A phenylalanine on one helix of the target, a GIY-YIG nuclease family protein from Burkholderiales, offered its ring to several binder side chains at once. Elsewhere, the site presented a hydrophobic stretch around a tyrosine and a number of arginines. The starting design was a 65-residue minibinder with three helices.

Target sequence: MATSPVLPSGAAAQRRALIRHYKDNPPPMGVYAVRCDAAQLVCVQSSMNLPGAFNRDQFQLRMGGHPDRPLQQAWHTYGEAALRFEVLDTLKRRADATDADYRSELAALRALWHEELAP

Starting binder sequence: SEEEDLSPDEKLGLSLVEDHEKDSKEFFKRNPKGDEKLFLKLVEENPGKPFYIVAEQMYLKRKAQ

Backbone model:
């Protein structure tokens, strides 16, 4: 692919290409933790796209703009190597489920893990 | 839009793209200085790549400057 279309047609084509990518390569979904043992911190989140969520969190932390203030502070204090990402649970795709179904189930799973790992 | 013609798998794919777009908008709202233009340029330069791959490239490019 030698060239990309100009915006906004390039942006629309890129968006469509990414939709197709996720259709052909559905990512795992589930609940994960970001841990910092030095800060005694566990942050529990859910996502329909675990690899994307890890990348997003890492990007936001590196840029200094992560919305979880304690997590961002732990990153500043102890550095990137002190934070660990861990999948806690996965949710398998089903033919008869919608995105709303998955989001509801993921929210419930996140709440259970959050309570389980709470100090 | 033509979203009504999408297959169930395409609708799930669309939802994932919409999540990334929302996260990106919220991030740049908190960080308004210029980085959204670079992000959109990198998206254009990497057709078919997941947004999280593009976000990592943005970090590396910014760090190198």
């Amino acid at each position: 692919m030698a060239t990309s279309p100009v915006l906004p047609s390039g942006a629309a084509a890129q968006r469509r290409a990414l939709i197709r990518h996720y259709k052909d390569n559905p990512p795992p979904m589930g609940v994960y933790a970001v841990r910092c043992d030095a800060a005694q911190l566990v942050c529990v989140q859910s996502s329909m796209n675990l690899p994307g969520a890890f990348n997003r969190d890492q990007f936001q932390l590196r840029m200094g703009g992560h919305p979880d203030r304690p997590l961002q502070q732990a990153w500043h204090t102890y550095g990137e190597a002190a934070l660990r990402f861990e999948v806690l649970d996965t949710l398998k795709r089903r033919a008869d489920a919608t995105d709303a179904d998955y989001r509801s189930e993921l929210a419930a799973l996140r709440a259970l893990w959050h309570e389980e790992l709470a100090p | 839009s033509e979203e009504e013609d999408l297959s169930p798998d395409e609708k799930l794919g669309l939802s994932l793209v919409e999540d990334h777009e929302k996260d990106s908008k919220e991030f740049f709202k908190r960080n308004p200085k210029g980085d959204e233009k670079l992000f959109l340029k990198l998206v254009e330069e990497n057709p078919g790549k997941p947004f999280y791959i593009v976000a990592e490239q943005m970090y590396l490019k910014r760090k190198a400057q």

All structures and outcomes here were predicted by computation, and none was checked by experiment. At each step a script chose substitutions to make in the running best, and the variant was compared with that design. Target residues are labelled as such, and all others belong to the binder.

## Step 1: G13->A, I53->Q

G13->A in helix 1 and I53->Q in helix 3 ranked worse. G13 had only grazed target I19 and Y22, whereas alanine pressed against both and against target K23. Q53 made fuller contact with target N55. The binder shifted, parting L14 from target I19 and F27 from target M63. Even a methyl group may have crowded helix 1 where it lay close to the target.

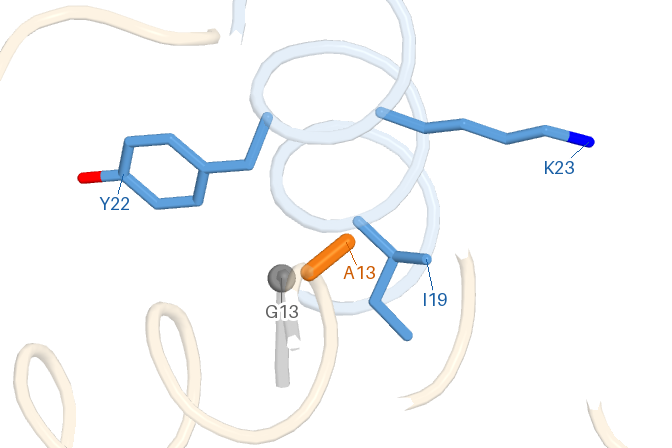
G13->A beside target I19, Y22 and K23, with the old side chain in gray, the new one in orange and target residues in blue. Each close-up shows one of several predicted models, with close polar atoms joined by dashes; the text follows the consensus of the predictions, so the two can differ.

## Step 2: G13->Y, E44->K

With G13->Y and E44->K, the design ranked far worse and could not be placed reliably on the target. E44, in helix 2, had made no lasting contact, so the likelier cause was a large ring where glycine had faced target I19 and Y22. Crowding would fit both replacements of G13.

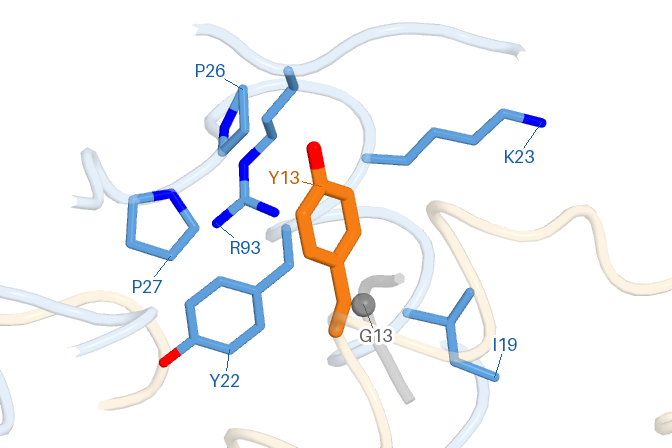
G13->Y among target I19, Y22, K23 and P27.

## Step 3: E10->A, E21->D, V43->A

The combination of E10->A, E21->D and V43->A ranked far worse, leaving no dependable model of the complex. E10 had rested against target K23, V43 had met target Q14, and E21 had formed a salt bridge with target R15. All three side chains became shorter, including the aspartate that kept its charge, so several small losses may have added up.

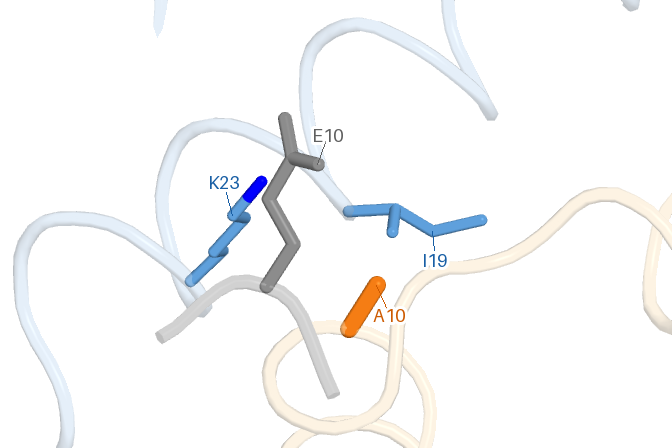
E10->A near target I19 and K23.

## Step 4: E10->Q, L16->V

E10->Q and L16->V, both in helix 1, ranked far worse, and the binder's position became uncertain. L16 had nestled among target Y22, P27 and M48. Valine is shorter and less suited to a helix, and probably filled that space poorly. Glutamine also removed a negative charge beside target K23.

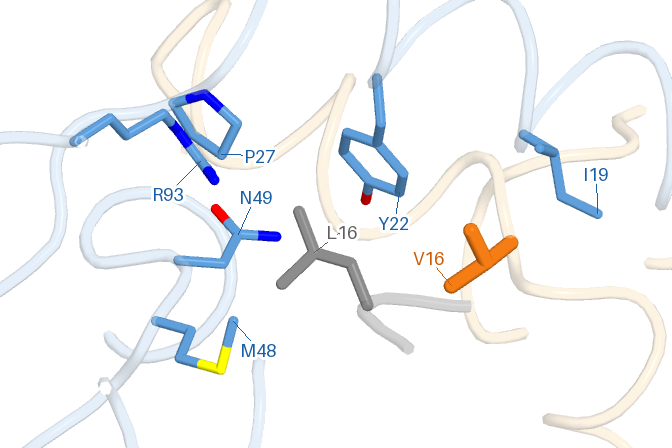
L16->V laid onto the earlier pose, near target Y22, P27, M48 and N49.

## Step 5: E3->H, S15->R

The variant carrying E3->H and S15->R ranked far worse, with no convincing placement. E3, in the opening loop, had only brushed target R15, while S15 had hydrogen-bonded to target D99 and R103. Arginine may have been too long for this close polar contact, and it brought positive charge toward target R103.

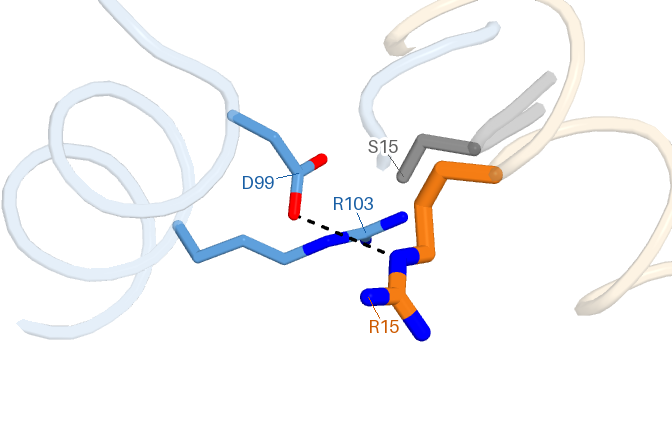
S15->R beside target D99 and R103.

## Step 6: F51->M, Y52->S

Making F51->M and Y52->S in helix 3 gave a design that ranked worse. F51 had leaned on target L18, but methionine only skimmed target N55 and F59. Y52 had covered target P51, G52 and N55, whereas serine met target Q58 and hydrogen-bonded to target R62. These contacts and a new salt bridge from D9 to target R93 apparently did not make up for two aromatic rings.

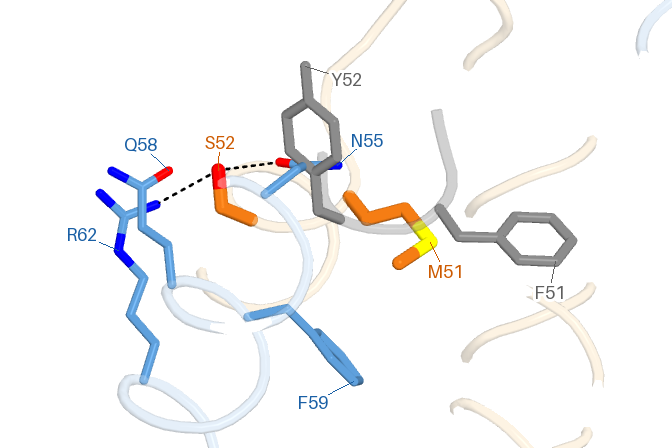
Y52->S and F51->M near target N55, Q58, F59 and R62, with the old binder laid onto the new pose.

## Step 7: L16->A, E21->Q, F51->L

Together, L16->A, E21->Q and F51->L ranked far worse and yielded no trustworthy pose. Alanine removed most of the side chain that had met target Y22, P27 and M48, glutamine neutralized a partner of target R15, and leucine replaced the ring against target L18. Lost hydrophobic surface was one plausible cause.

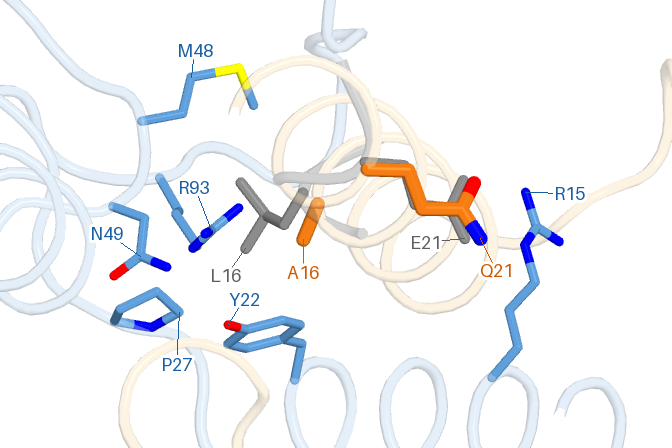
L16->A and E21->Q laid onto the earlier pose, with target R15, Y22, P27 and M48.

## Step 8: S7->V, E18->A, V43->A

S7->V, E18->A and V43->A ranked worse. None of the new residues kept a steady contact, so the design lost the E18 salt bridge to target R15, the V43 contact with target Q14 and the faint touch of S7 on target K23. L12 also came away from target D99 and Y102. A pose survived, suggesting that V43->A alone did not explain step 3.

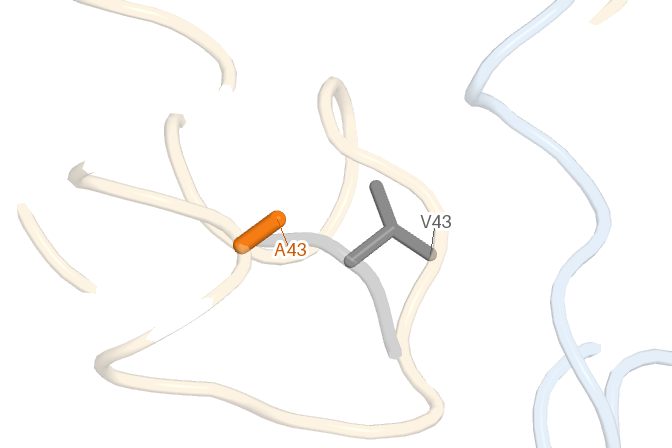
V43->A with the old binder laid onto the new pose and no target residue close enough to draw.

## Step 9: L14->Y, Y59->R

After L14->Y in helix 1 and Y59->R in helix 3, the design ranked worse. Y14 kept the contact with target I19 and added target R15 as the binder moved. Y59 had lain against target F59 and R62, but its replacement engaged neither, perhaps because target R62 repelled another arginine.

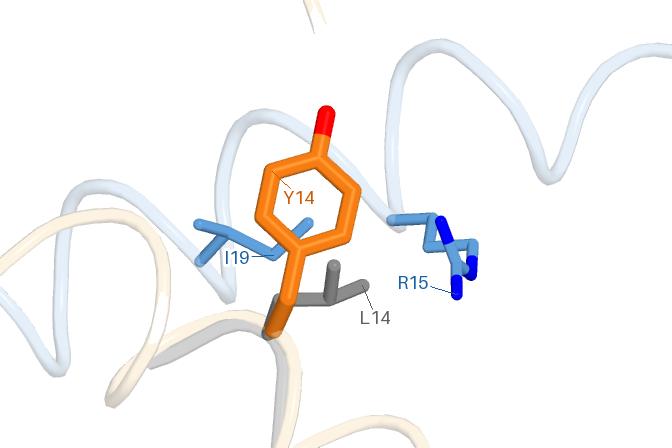
L14->Y beside target R15 and I19.

## Step 10: E45->I, A55->S, R62->L

E45->I, A55->S and R62->L left the ranking about the same and were not kept. In a shifted pose, I45 gained a contact with target F59, and L62 met that ring where the arginine had met target M63. Meanwhile, position 55 and Y59 lost touch with the ring. The hydrophobic gains and losses may have cancelled.

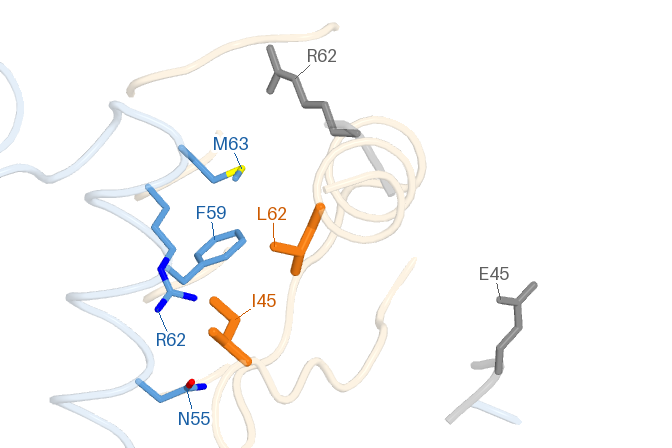
E45->I and R62->L near target N55, F59, R62 and M63, with the old binder laid onto the new pose.

## Step 11: E21->K, R62->E

Two charge reversals, E21->K and R62->E, ranked worse. The E21 salt bridge to target R15 gave way to a marginal contact, as expected between like charges. E62 scarcely reached target M63, against which the longer arginine had rested. Either loss could have mattered.

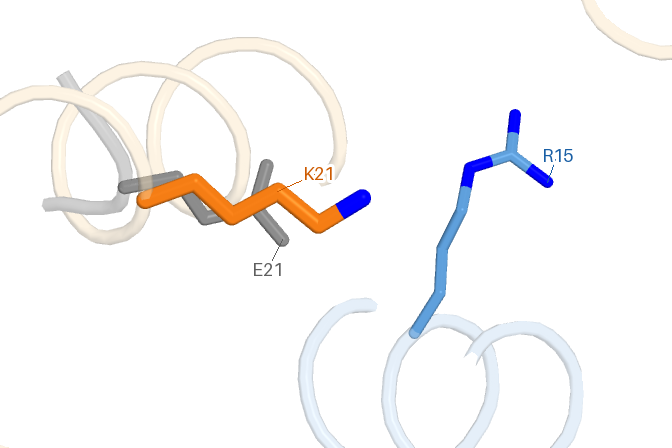
E21->K beside target R15.

## Step 12: L16->M, E18->I, E21->Q

The set L16->M, E18->I and E21->Q ranked far worse, and no reliable complex emerged. Both helix 1 glutamates that had paired with target R15 were gone. Methionine stayed hydrophobic, but its flexible chain may have matched target Y22, P27 and M48 less well than leucine.

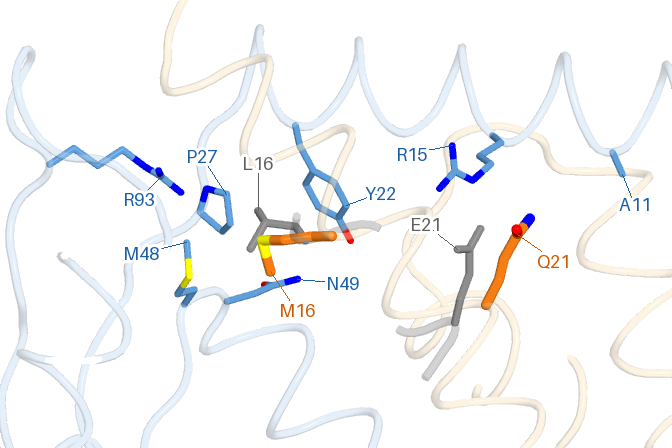
L16->M and E21->Q laid onto the earlier pose, with target R15, Y22, P27 and M48.

## Step 13: R30->K, K49->R, I53->Q

With R30->K, K49->R and I53->Q, the variant ranked worse. R30 had hydrogen-bonded to the backbone of target G65 and touched target P67, and lysine did neither. The light contacts of K49 with target L18 and I53 with target N55 also disappeared, with no apparent gain to offset them.

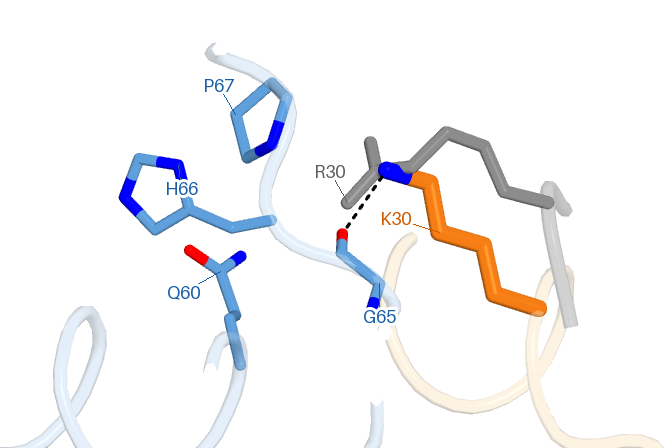
R30->K near target Q60, G65, H66 and P67.

## Step 14: E10->Y, E21->N, E45->R

E10->Y, E21->N and E45->R ranked far worse, leaving the binding mode unresolved. The acids facing target K23 and R15 were removed, while E45 had held no steady contact. All three substitutions made the binder more positive, which probably suited this basic site poorly. The starting design remained the running best.

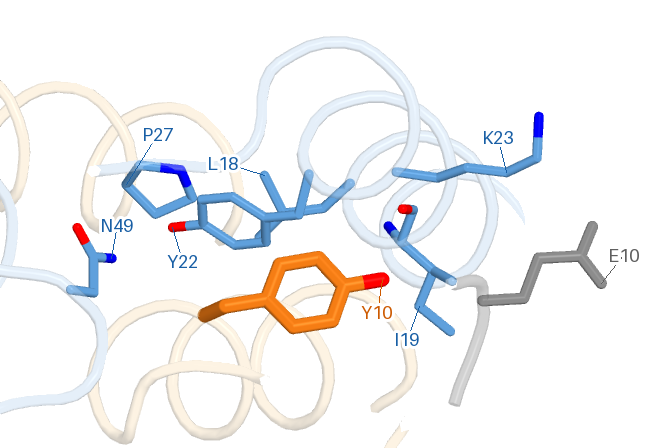
E10->Y laid onto the earlier pose, near target L18, I19, Y22 and K23.

## Step 15: V17->I, K49->E, I53->Q

V17->I, K49->E and I53->Q ranked better, and all three entered the running best. I17 kept the valine's contacts with target L18, I19 and Y22 and also reached target R15. In the loop before helix 3, K49 had hardly met target L18, whereas E49 lay against target H21 and Y22 and hydrogen-bonded to the tyrosine. Q53 settled against target N55, and F39 and L60 gained contacts with target F59.

Fuller hydrophobic packing and a more suitable loop charge were both plausible reasons. No substitution was isolated, and I53->Q had already appeared in two variants that ranked worse.

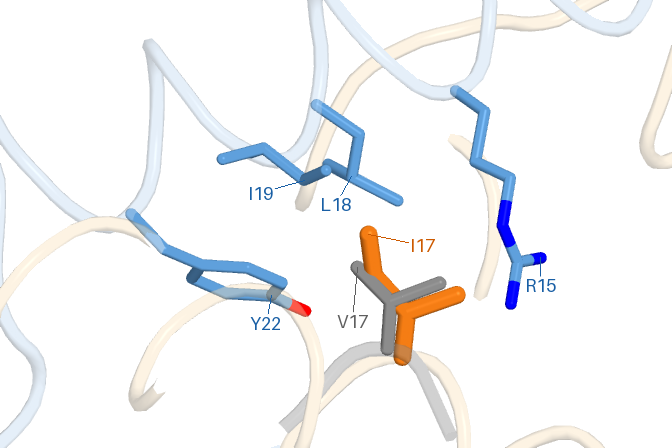
V17->I among target R15, L18, I19 and Y22.

## Step 16: R30->K, K61->E

Adding R30->K and K61->E gave a design that ranked far better and became the running best. K30 again gave up the arginine's contacts with target G65 and P67. E61 only grazed target A11, where lysine had made no steady contact. These local changes did not explain the gain.

The binder also moved, bringing H20 against target Y22 and both L38 and F39 against target M63, while I17 left target R15 and E44 and P47 left target Q14. This new seating, or the more negative charge, may have been responsible. R30->K had been part of a worse variant in step 13, so it could not be assumed to help alone.

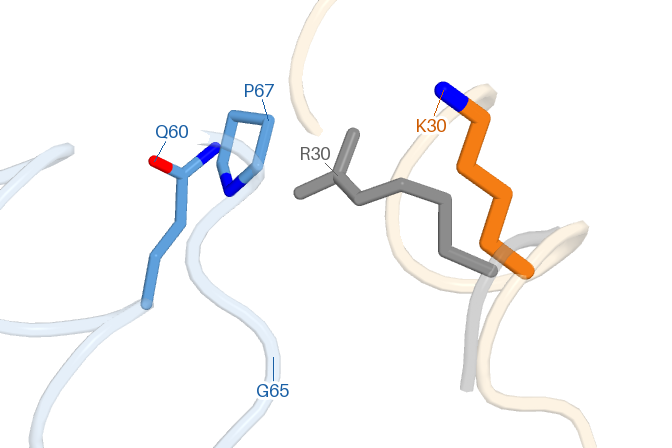
R30->K near target Q60, G65 and P67.

## Step 17: L12->I, I17->V, Q57->K

L12->I, I17->V and Q57->K ranked far worse than the new running best. I12 retained the leucine's contacts with target R93, T98, D99 and Y102. V17 kept target L18 and Y22 and added target I19, while K57 lost the glutamine's contact with target A11. The cost may have come from the accompanying shift, which drew F27 away from target Q60 and M63 and L16 from target N49, despite new contacts elsewhere.

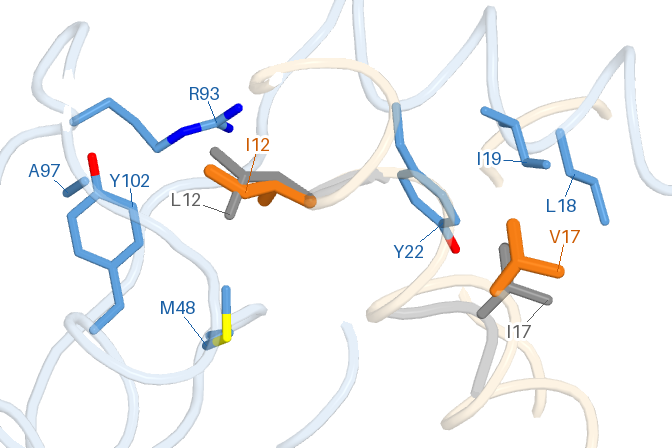
L12->I and I17->V with target L18, I19, Y22, R93 and Y102.

## Step 18: S15->D, Q57->E

The pair S15->D and Q57->E ranked far worse and could not be positioned with confidence. S15 had hydrogen-bonded to target D99, and Q57 had touched target A11. Aspartate at position 15 would set two carboxylates side by side. Taken with step 5, this suggested a need for a small, neutral side chain there, and extra negative charge was evidently not helpful everywhere.

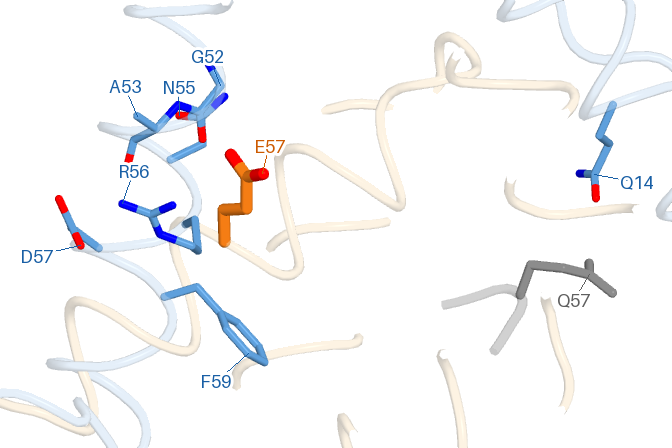
Q57->E laid onto the earlier pose, with target Q14, N55, R56 and F59.

## Step 19: H20->R, F27->Y, L38->V

With H20->R, F27->Y and L38->V, the design ranked far worse. H20 had rested on target Y22 and hydrogen-bonded to it, whereas arginine bonded to target N55 and the backbone of target G52. Y27 kept the contacts with target F59, Q60, M63 and G65, and V38 held target M63 while adding target R62. Leaving target Y22 or burying a new hydroxyl may have been costly, but the contacts did not account well for so large a drop.

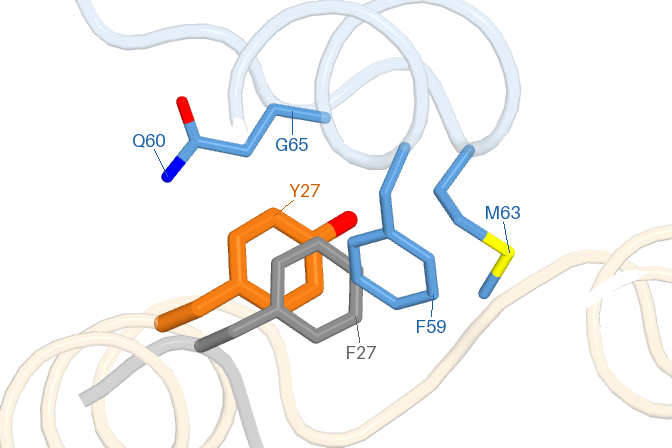
F27->Y among target F59, Q60, M63 and G65.

## The final design

The best design came from step 16 and carried V17->I, R30->K, K49->E, I53->Q and K61->E. It ranked far better than the start, and its interface was predicted with confidence.

Final binder sequence: SEEEDLSPDEKLGLSLIEDHEKDSKEFFKKNPKGDEKLFLKLVEENPGEPFYQVAEQMYLERKAQ

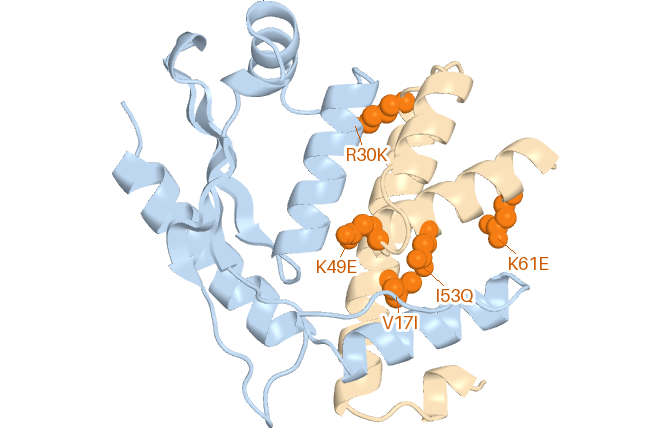
The final complex, with the target in pale blue, the binder in pale orange and side chains that differ from the start as orange spheres.

## What the predictions favored

Helix 1 carried much of the modelled interface. The predictions favored aliphatic side chains along it: L16 against target Y22, P27, M48 and N49, I17 against target L18 and Y22, and L12 by target Y102. Among them, glycine suited position 13, a small neutral hydrogen-bonding residue suited position 15 opposite target D99, and H20 paired with target Y22.

Acids matched the target's basic residues. E2 formed a salt bridge with target R16, E3 and E21 with target R15, D19 with target R103, and D23 with target R56, while E10 lay beside target K23. The patch around target F59 and M63 took aromatic and aliphatic cover from F27, L38, F39, L42, F51 and Y52. In the final pose, the polar residues E49, Q53 and Q57 met target N55, L7 and A11, respectively.

The predictions disfavored variants that added bulk at position 13, put either charge at position 15, replaced L16, E10 or E21, or stripped the rings from positions 51 and 52. Because substitutions always came in groups, these preferences remained inferences, best supported where different replacements at one position all ranked worse.